# Reading a minibinder's interface, one mutant at a time

Our starting design is a helical minibinder of 66 residues, facing a DUF4192 domain-containing protein. Every structure and binding outcome here is a computer prediction, not a measurement.

Target sequence: MDRLQFSAWQYVAEILPAEELPMLAAHALVDGRDSPALRELAGLPRRSDPAEARELYVLALCELGMPLPDEETAGRCLLVRLAFGLVHGELSPQDVGNGLSMTVTARTREETRFLSVAADYSEWLGPDELPGWEKELRTAAHSLAAATDLGPSIGVPCGRSD

Starting binder: SLMEQIRELAEAVVEAKGDEEKREALYNKLARKATKLKIELAGDEEALEKLLKELAEIRERIARHQ

The two are predicted to dock like this:
Amino acid sequence: MDRLQFSAWQYVAEILPAEELPMLAAHALVDGRDSPALRELAGLPRRSDPAEARELYVLALCELGMPLPDEETAGRCLLVRLAFGLVHGELSPQDVGNGLSMTVTARTREETRFLSVAADYSEWLGPDELPGWEKELRTAAHSLAAATDLGPSIGVPCGRSD
Amino acid sequence: SLMEQIRELAEAVVEAKGDEEKREALYNKLARKATKLKIELAGDEEALEKLLKELAEIRERIARHQ
Repeated sequence: MDRLQFSAWQYVAEILPAEELPMLAAHALVDGRDSPALRELAGLPRRSDPAEARELYVLALCELGMPLPDEETAGRCLLVRLAFGLVHGELSPQDVGNGLSMTVTARTREETRFLSVAADYSEWLGPDELPGWEKELRTAAHSLAAATDLGPSIGVPCGRSD
Repeated sequence: SLMEQIRELAEAVVEAKGDEEKREALYNKLARKATKLKIELAGDEEALEKLLKELAEIRERIARHQ
């Protein structure tokens, strides 16, 4: 999973706080990504000027040849990441229901089904309703993951699972 | 109404500045309700366009008050 690619989707979706950018850059350096702006960003204190951190972040992506996606692409990739996280046991069903942003979006039938089920989450779901919702969510997630593995990806970070 | 709940949640997110956990929880509820309304309106292009415009304004307001 490419840390900077995921962050680019979050940045476009306006859910990536500037105070997290220096540590994100430091982790990306450990992952083997390197550029002058990335090194400078990693050196900023956590309470740095948010505008400076954002400027360095965008410059670092540019230096690394990683263009920011458009909003629809970012939203679809974030949705697919939730589905893969659920399938791989990295996320609980509640994490998915609590992980939607206003930018998360769907284009295909499988994306729409998964998003619709995720949006039906409610803290009011009782013990008689929750297992049914969880089962439906996992079924939709598996269908979306399978459809994504079979076709060209729109910047999906998860390639081959092996 | 779902739209009225969305507007109330948007106000609550803005008013929760300084309480990150509360702000995040309210934002997640807002996102789920906005998604449900987008799906409900998928067959009504005029209503959907109006909704998307209002959601864009809400997103901008929330981002401005971070």

The binder's second helix lies along the target. Its Tyr27, Leu30 and Ala31 gather around target Met102, a loop residue, while its Arg32 hydrogen-bonds to target Gly97, Asn98 and Tyr121. Binder Thr35, Lys36 and Ile39 rest against the target helix bearing Leu115, Ser116 and Ala119. From the third helix, binder Leu55, Ile58 and Arg59 also reach Met102, and Arg59 forms a salt bridge with target Glu71.

Each mutant is built from the best design so far and compared with it.

## 1. Binder positions 39 and 59

Problem: If the binder acquires threonine in place of Ile39 and tyrosine in place of Arg59, which way does predicted binding move?

Solution: Sharply downward, and the mutant cannot be placed reliably. Losing Ile39's fit against target Ser116, Arg59's charge pairing with target Glu71, or both could be responsible.

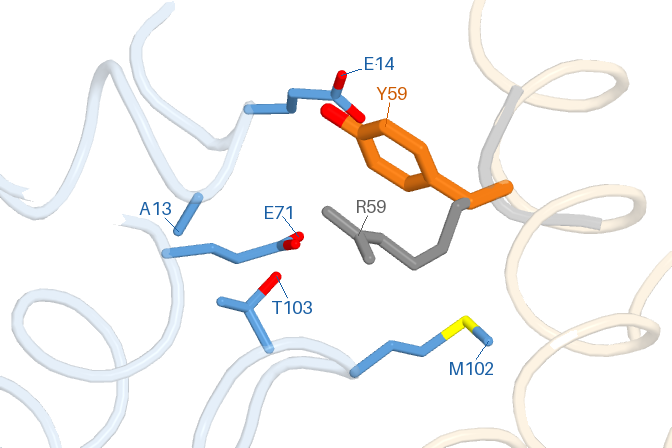
Tyrosine in place of Arg59, overlaid on the earlier pose near target Glu14, Glu71 and Met102, with the old side chain gray, the new orange and target residues blue. Each close-up shows one of several predicted models, with close polar atoms joined by dashes; a bond that most other predictions lack is treated as absent in the text.

## 2. Binder positions 6 and 20

Problem: Estimate whether valine in place of Ile6, with proline in place of Glu20, improves, impairs or maintains binding.

Solution: It likely improves binding, and both changes are kept. Neither position holds a lasting contact with the target before or after, so the interface offers no explanation.

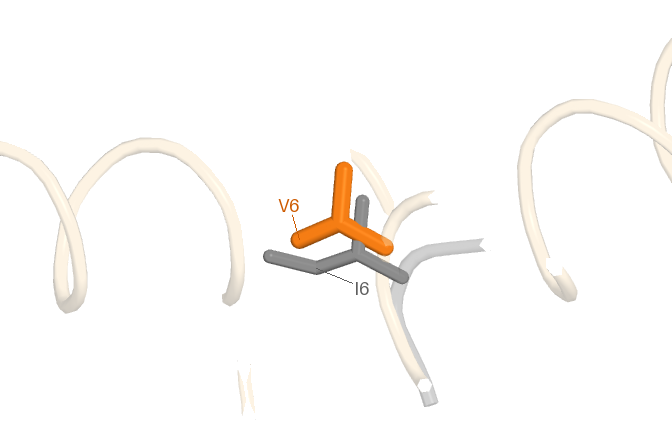
Valine in place of Ile6, with no target residue close enough to show.

## 3. Binder position 62

Problem: Does aspartate in place of Ile62 weaken or strengthen predicted binding?

Solution: It weakens it greatly, leaving no dependable pose. Ile62 only grazes target Met102, so a charge at this hydrophobic position may instead be upsetting the binder's own packing.

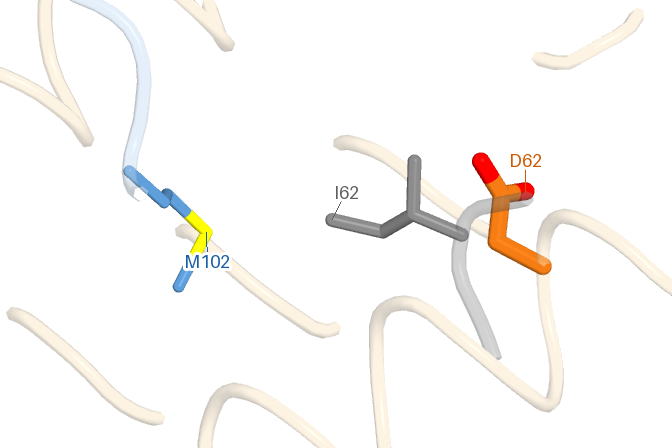
Aspartate in place of Ile62, overlaid on the earlier pose beside target Met102.

## 4. Binder position 63

Problem: Does the mutant with arginine in place of Ala63 gain or lose predicted affinity?

Solution: It gains, and the change is kept. Alanine hardly reaches target Glu14, whereas the long, positive arginine forms a salt bridge with it, a plausible source of the gain. Binder Arg59 also settles against target Thr103.

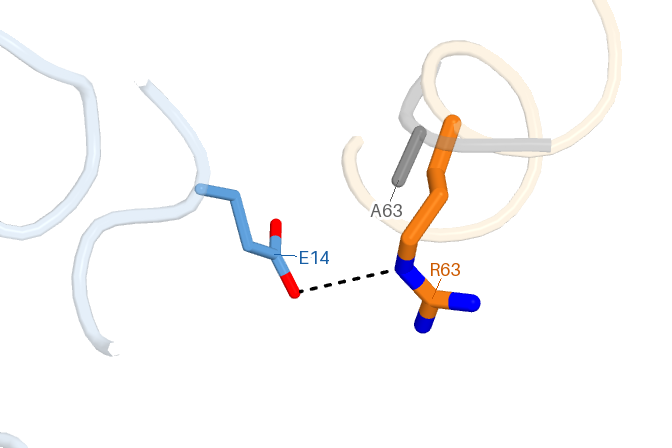
Arginine in place of Ala63, with target Glu14.

## 5. Binder position 32

Problem: Suppose the best design so far acquires tryptophan in place of Arg32. Where does predicted binding go?

Solution: Far downward, with no trustworthy placement. Arg32 hydrogen-bonds to target Asn98 and the backbone of Gly97 and Tyr121, and by now pairs with target Glu123. A rigid, uncharged ring probably cannot reproduce this network.

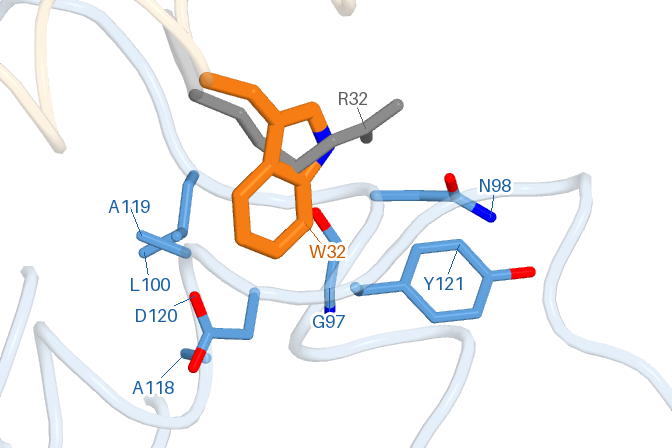
Tryptophan in place of Arg32, among target Gly97, Asn98, Ala119 and Tyr121.

## 6. Binder position 30

Problem: Is phenylalanine in place of Leu30 likely to improve, impair or maintain binding?

Solution: It likely impairs binding severely. The ring still meets target Met102, but binder Ile58 loses that contact, and binder Lys38 loses its hydrogen bond to target Val104's backbone. The larger side chain may be crowding its neighbors out of position.

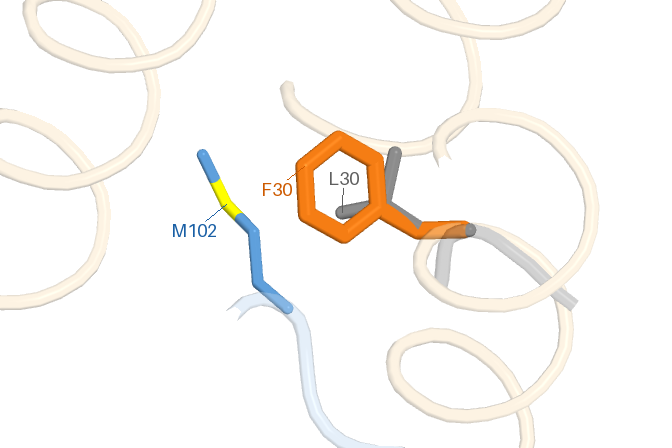
Phenylalanine in place of Leu30, beside target Met102.

## 7. Binder positions 29 and 38

Problem: Do alanine in place of Lys29 and isoleucine in place of Lys38 weaken or strengthen predicted binding?

Solution: They weaken it greatly, and the pose becomes uncertain. Lys29 only brushes target Glu123, but Lys38 donates hydrogen bonds to the backbone of target Met102 and Val104, which isoleucine's side chain cannot do. That makes position 38 the likelier cause, though neither change is tested alone.

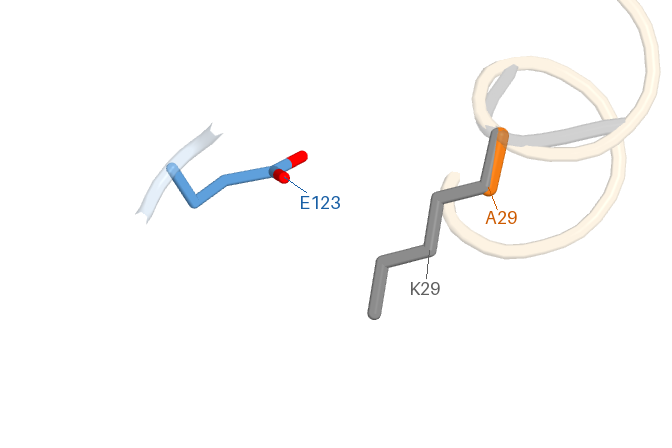
Alanine in place of Lys29, overlaid on the earlier pose near target Glu123.

## 8. Binder positions 30 and 63

Problem: Explain whether alanine in place of Leu30, with glutamine in place of Arg63, gains or loses predicted affinity.

Solution: It loses a great deal. Alanine scarcely reaches target Met102, and neutral glutamine gives up the salt bridge to target Glu14, merely skimming target Arg54. Binder Leu55 and Arg59 also slip off target Met102 and Thr103, respectively. Either change could contribute.

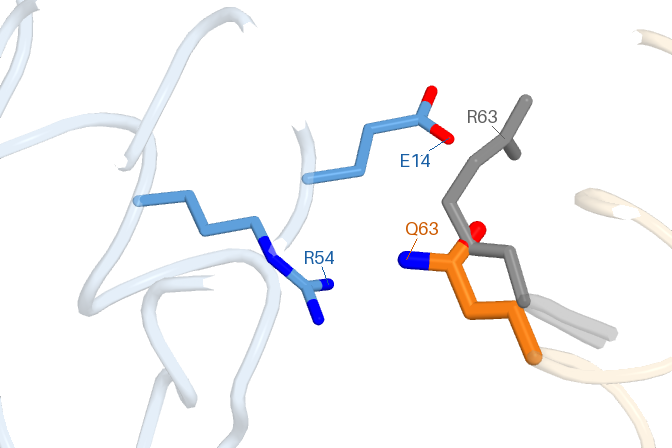
Glutamine in place of Arg63, with target Glu14 and Arg54.

## 9. Binder positions 32 and 35

Problem: With glycine in place of Arg32 and serine in place of Thr35, which direction does predicted binding take?

Solution: Steeply downward. Glycine abandons arginine's polar network, and serine keeps target Leu115 but loses Ala119. Binder Lys33 picks up target Glu123 and binder Ile39 meets Leu115, apparently too little to compensate.

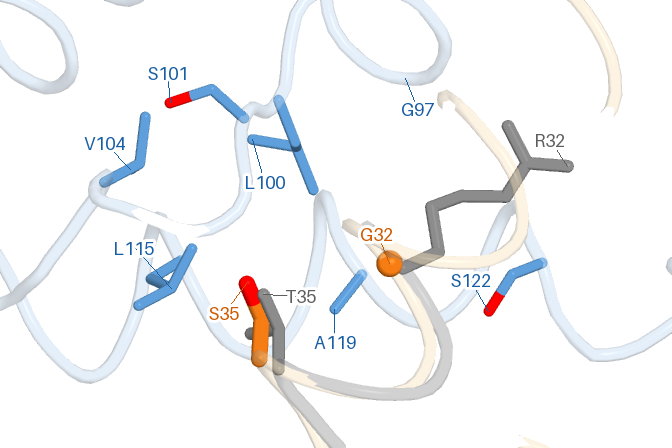
Glycine in place of Arg32 and serine in place of Thr35, near target Gly97, Leu115 and Ala119.

## 10. Binder positions 21 and 35

Problem: Estimate the effect on binding of isoleucine in place of Glu21 and valine in place of Thr35.

Solution: Binding likely improves, and both changes are kept. Position 21 has no lasting target contact either way. Valine keeps threonine's partners, target Leu115 and Ala119, and trading a hydroxyl for a methyl may suit that nonpolar patch, although the two changes are not separated.

Elsewhere, binder Tyr27 gains a hydrogen bond to target Glu14, binder Ala34 meets target Met102, and binder Ile39 reaches target Thr112. Binder Leu55 loosens from Met102, and binder Arg59 leaves target Thr103.

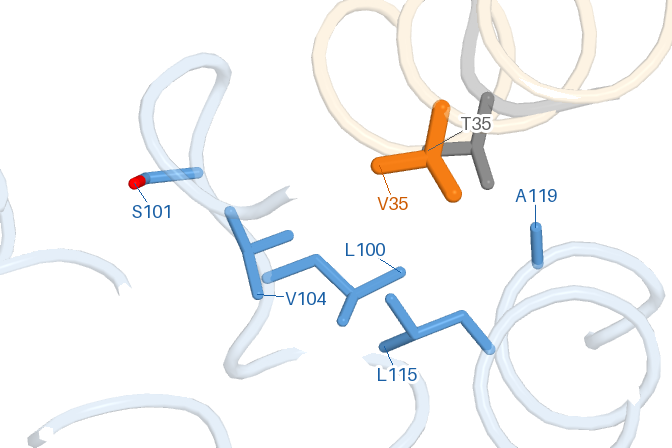
Valine in place of Thr35, near target Leu100, Leu115 and Ala119.

## 11. Binder positions 27 and 38

Problem: Is predicted binding weaker or stronger with arginine in place of Tyr27 and valine in place of Lys38?

Solution: Much weaker, with no reliable pose. The mutant removes both the ring lying against target Ser101 and Met102 and the amine that bonds to that loop's backbone. Either loss could unseat the binder.

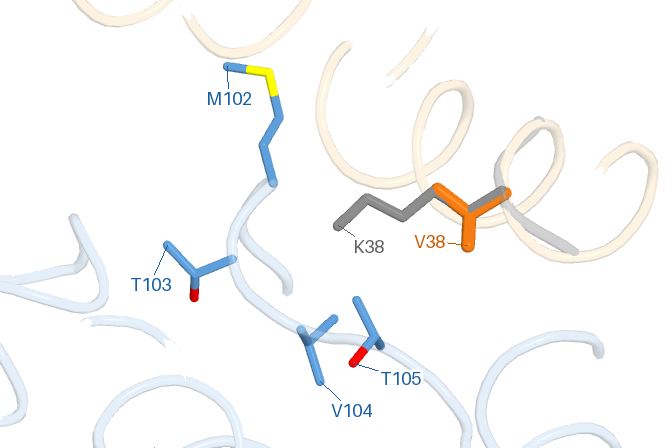
Valine in place of Lys38, overlaid on the earlier pose beside target Met102 through Thr105.

## 12. Binder position 59

Problem: Does the mutant with valine in place of Arg59 gain or lose predicted affinity?

Solution: It loses heavily. Arg59 now forms salt bridges with target Glu14 and Glu71. Valine still touches target Glu14 and Met102 but has no charge, which probably explains the drop. Binder Arg63 swings from target Arg54 back to Glu14, while binder Tyr27 loses its Glu14 bond and binder Ile39 leaves target Thr112.

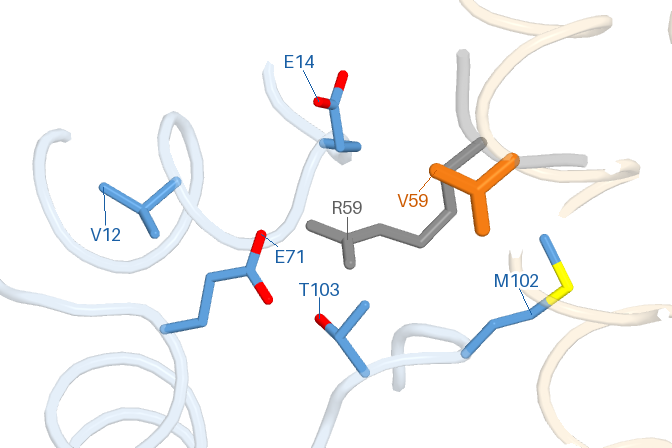
Valine in place of Arg59, near target Glu14, Glu71 and Met102.

## 13. Binder positions 29 and 59

Problem: Imagine tyrosine in place of Lys29 and asparagine in place of Arg59. Which way does predicted binding move?

Solution: Far downward. Tyrosine finds no steady partner, and asparagine keeps target Met102 but neither salt bridge. Binder Arg63 again pairs with target Glu14, while binder Tyr27 loses both Glu14 and Met102. The resemblance to mutant 12 suggests that polarity cannot replace charge at position 59.

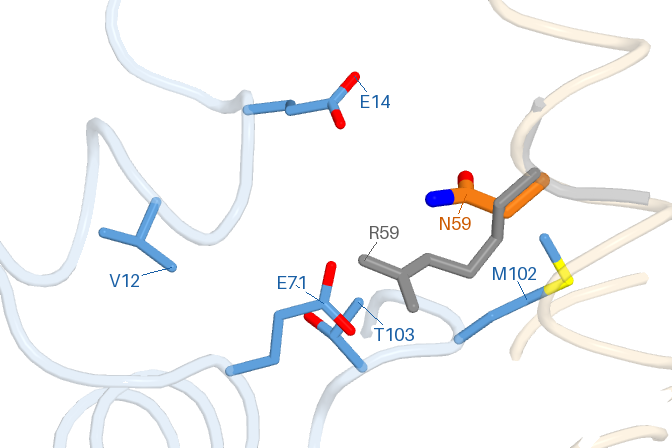
Asparagine in place of Arg59, near target Glu14, Glu71 and Met102.

## 14. Binder positions 32 and 58

Problem: Would you expect histidine in place of Arg32 and asparagine in place of Ile58 to improve, impair or maintain binding?

Solution: They likely impair it badly, and no convincing pose emerges. Histidine lacks arginine's reach and dependable charge, while asparagine puts a polar group where isoleucine rests against target Met102. Both may matter.

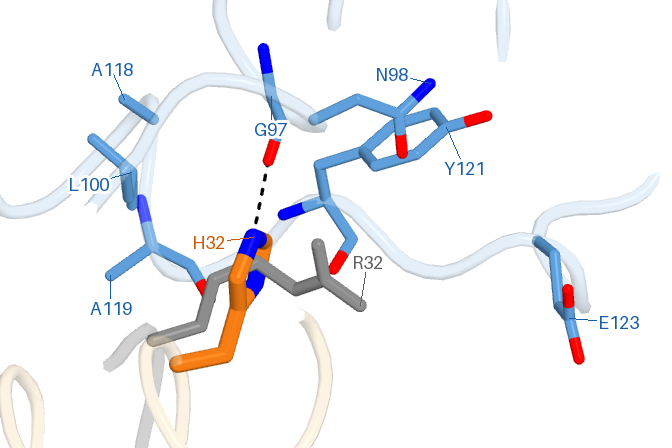
Histidine in place of Arg32, near target Gly97, Asn98, Tyr121 and Glu123.

## 15. Binder positions 32 and 59

Problem: Do serine in place of Arg32 and lysine in place of Arg59 weaken or strengthen predicted binding?

Solution: They weaken it greatly. Serine is too short for arginine's network and only grazes target Gly97, Leu100 and Ala119. Lysine keeps the salt bridge to target Glu71 and hydrogen-bonds to target Thr103, but no longer pairs with target Glu14. Losing Arg32 could suffice, so lysine's own effect remains unknown.

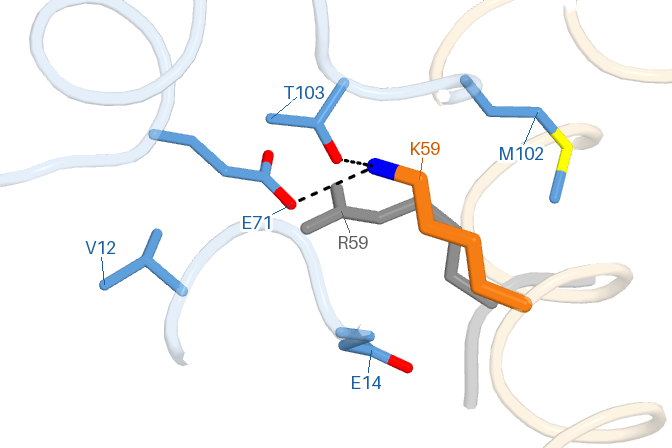
Lysine in place of Arg59, near target Glu14, Glu71 and Thr103.

## 16. Binder position 55

Problem: Explain whether glycine in place of Leu55 gains or loses predicted affinity.

Solution: It loses a great deal, and the pose is no longer dependable. Leu55 now makes only glancing contact with target Met102, so flexible glycine may act mainly by destabilizing the binder's third helix.

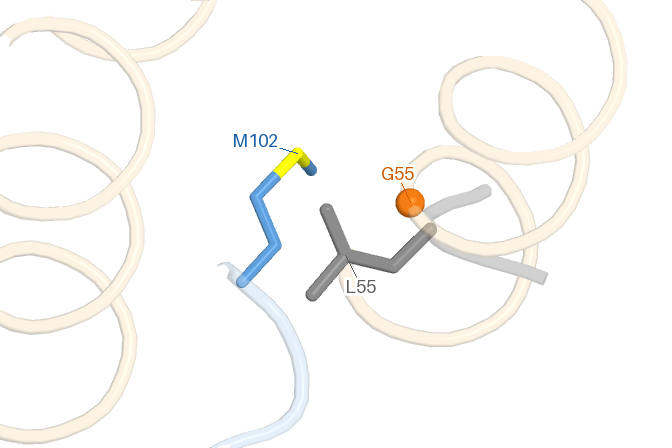
Glycine in place of Leu55, overlaid on the earlier pose beside target Met102.

## What this target wants

The best design overall is mutant 10, which carries Val6, Pro20, Ile21, Val35 and Arg63. Its modelled interface is confident, and its predicted binding is far better than the starting design's.

Final binder: SLMEQVRELAEAVVEAKGDPIKREALYNKLARKAVKLKIELAGDEEALEKLLKELAEIRERIRRHQ

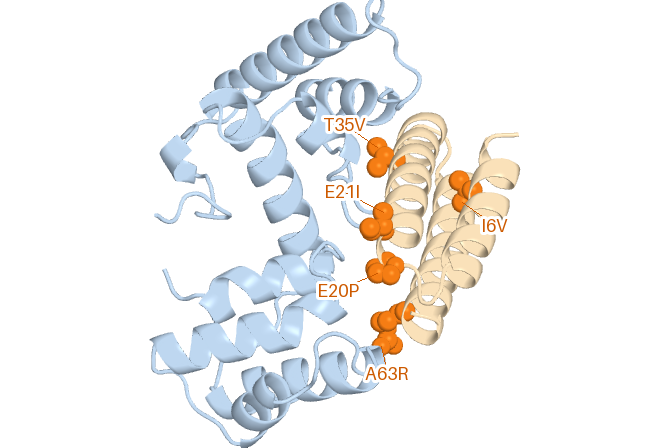
The final complex, with the target pale blue, the binder pale orange and side chains that differ from the start as orange spheres.

The predictions favor a snug hydrophobic cradle for target Met102, built from binder Tyr27, Leu30, Ala34 and Ile58, with leucine preferred to phenylalanine at position 30. They also favor nonpolar Val35 and Ile39 against the target helix around Leu115.

Long, positive side chains supply the main polar anchors: binder Arg32 for target Gly97, Asn98, Tyr121 and Glu123, binder Lys38 for the target loop's backbone, and binder Arg59 for target Glu14 and Glu71. The case for Lys38 rests on paired changes only. Arginine is also favored at position 63, though it ends up beside the like-charged target Arg54, so its salt bridge to Glu14 is not a fixture.

The predictions argue against replacing those anchors with short or neutral residues, crowding Met102, or putting aspartate at position 62 or glycine at position 55, where even residues that hardly meet the target appear to support the interface.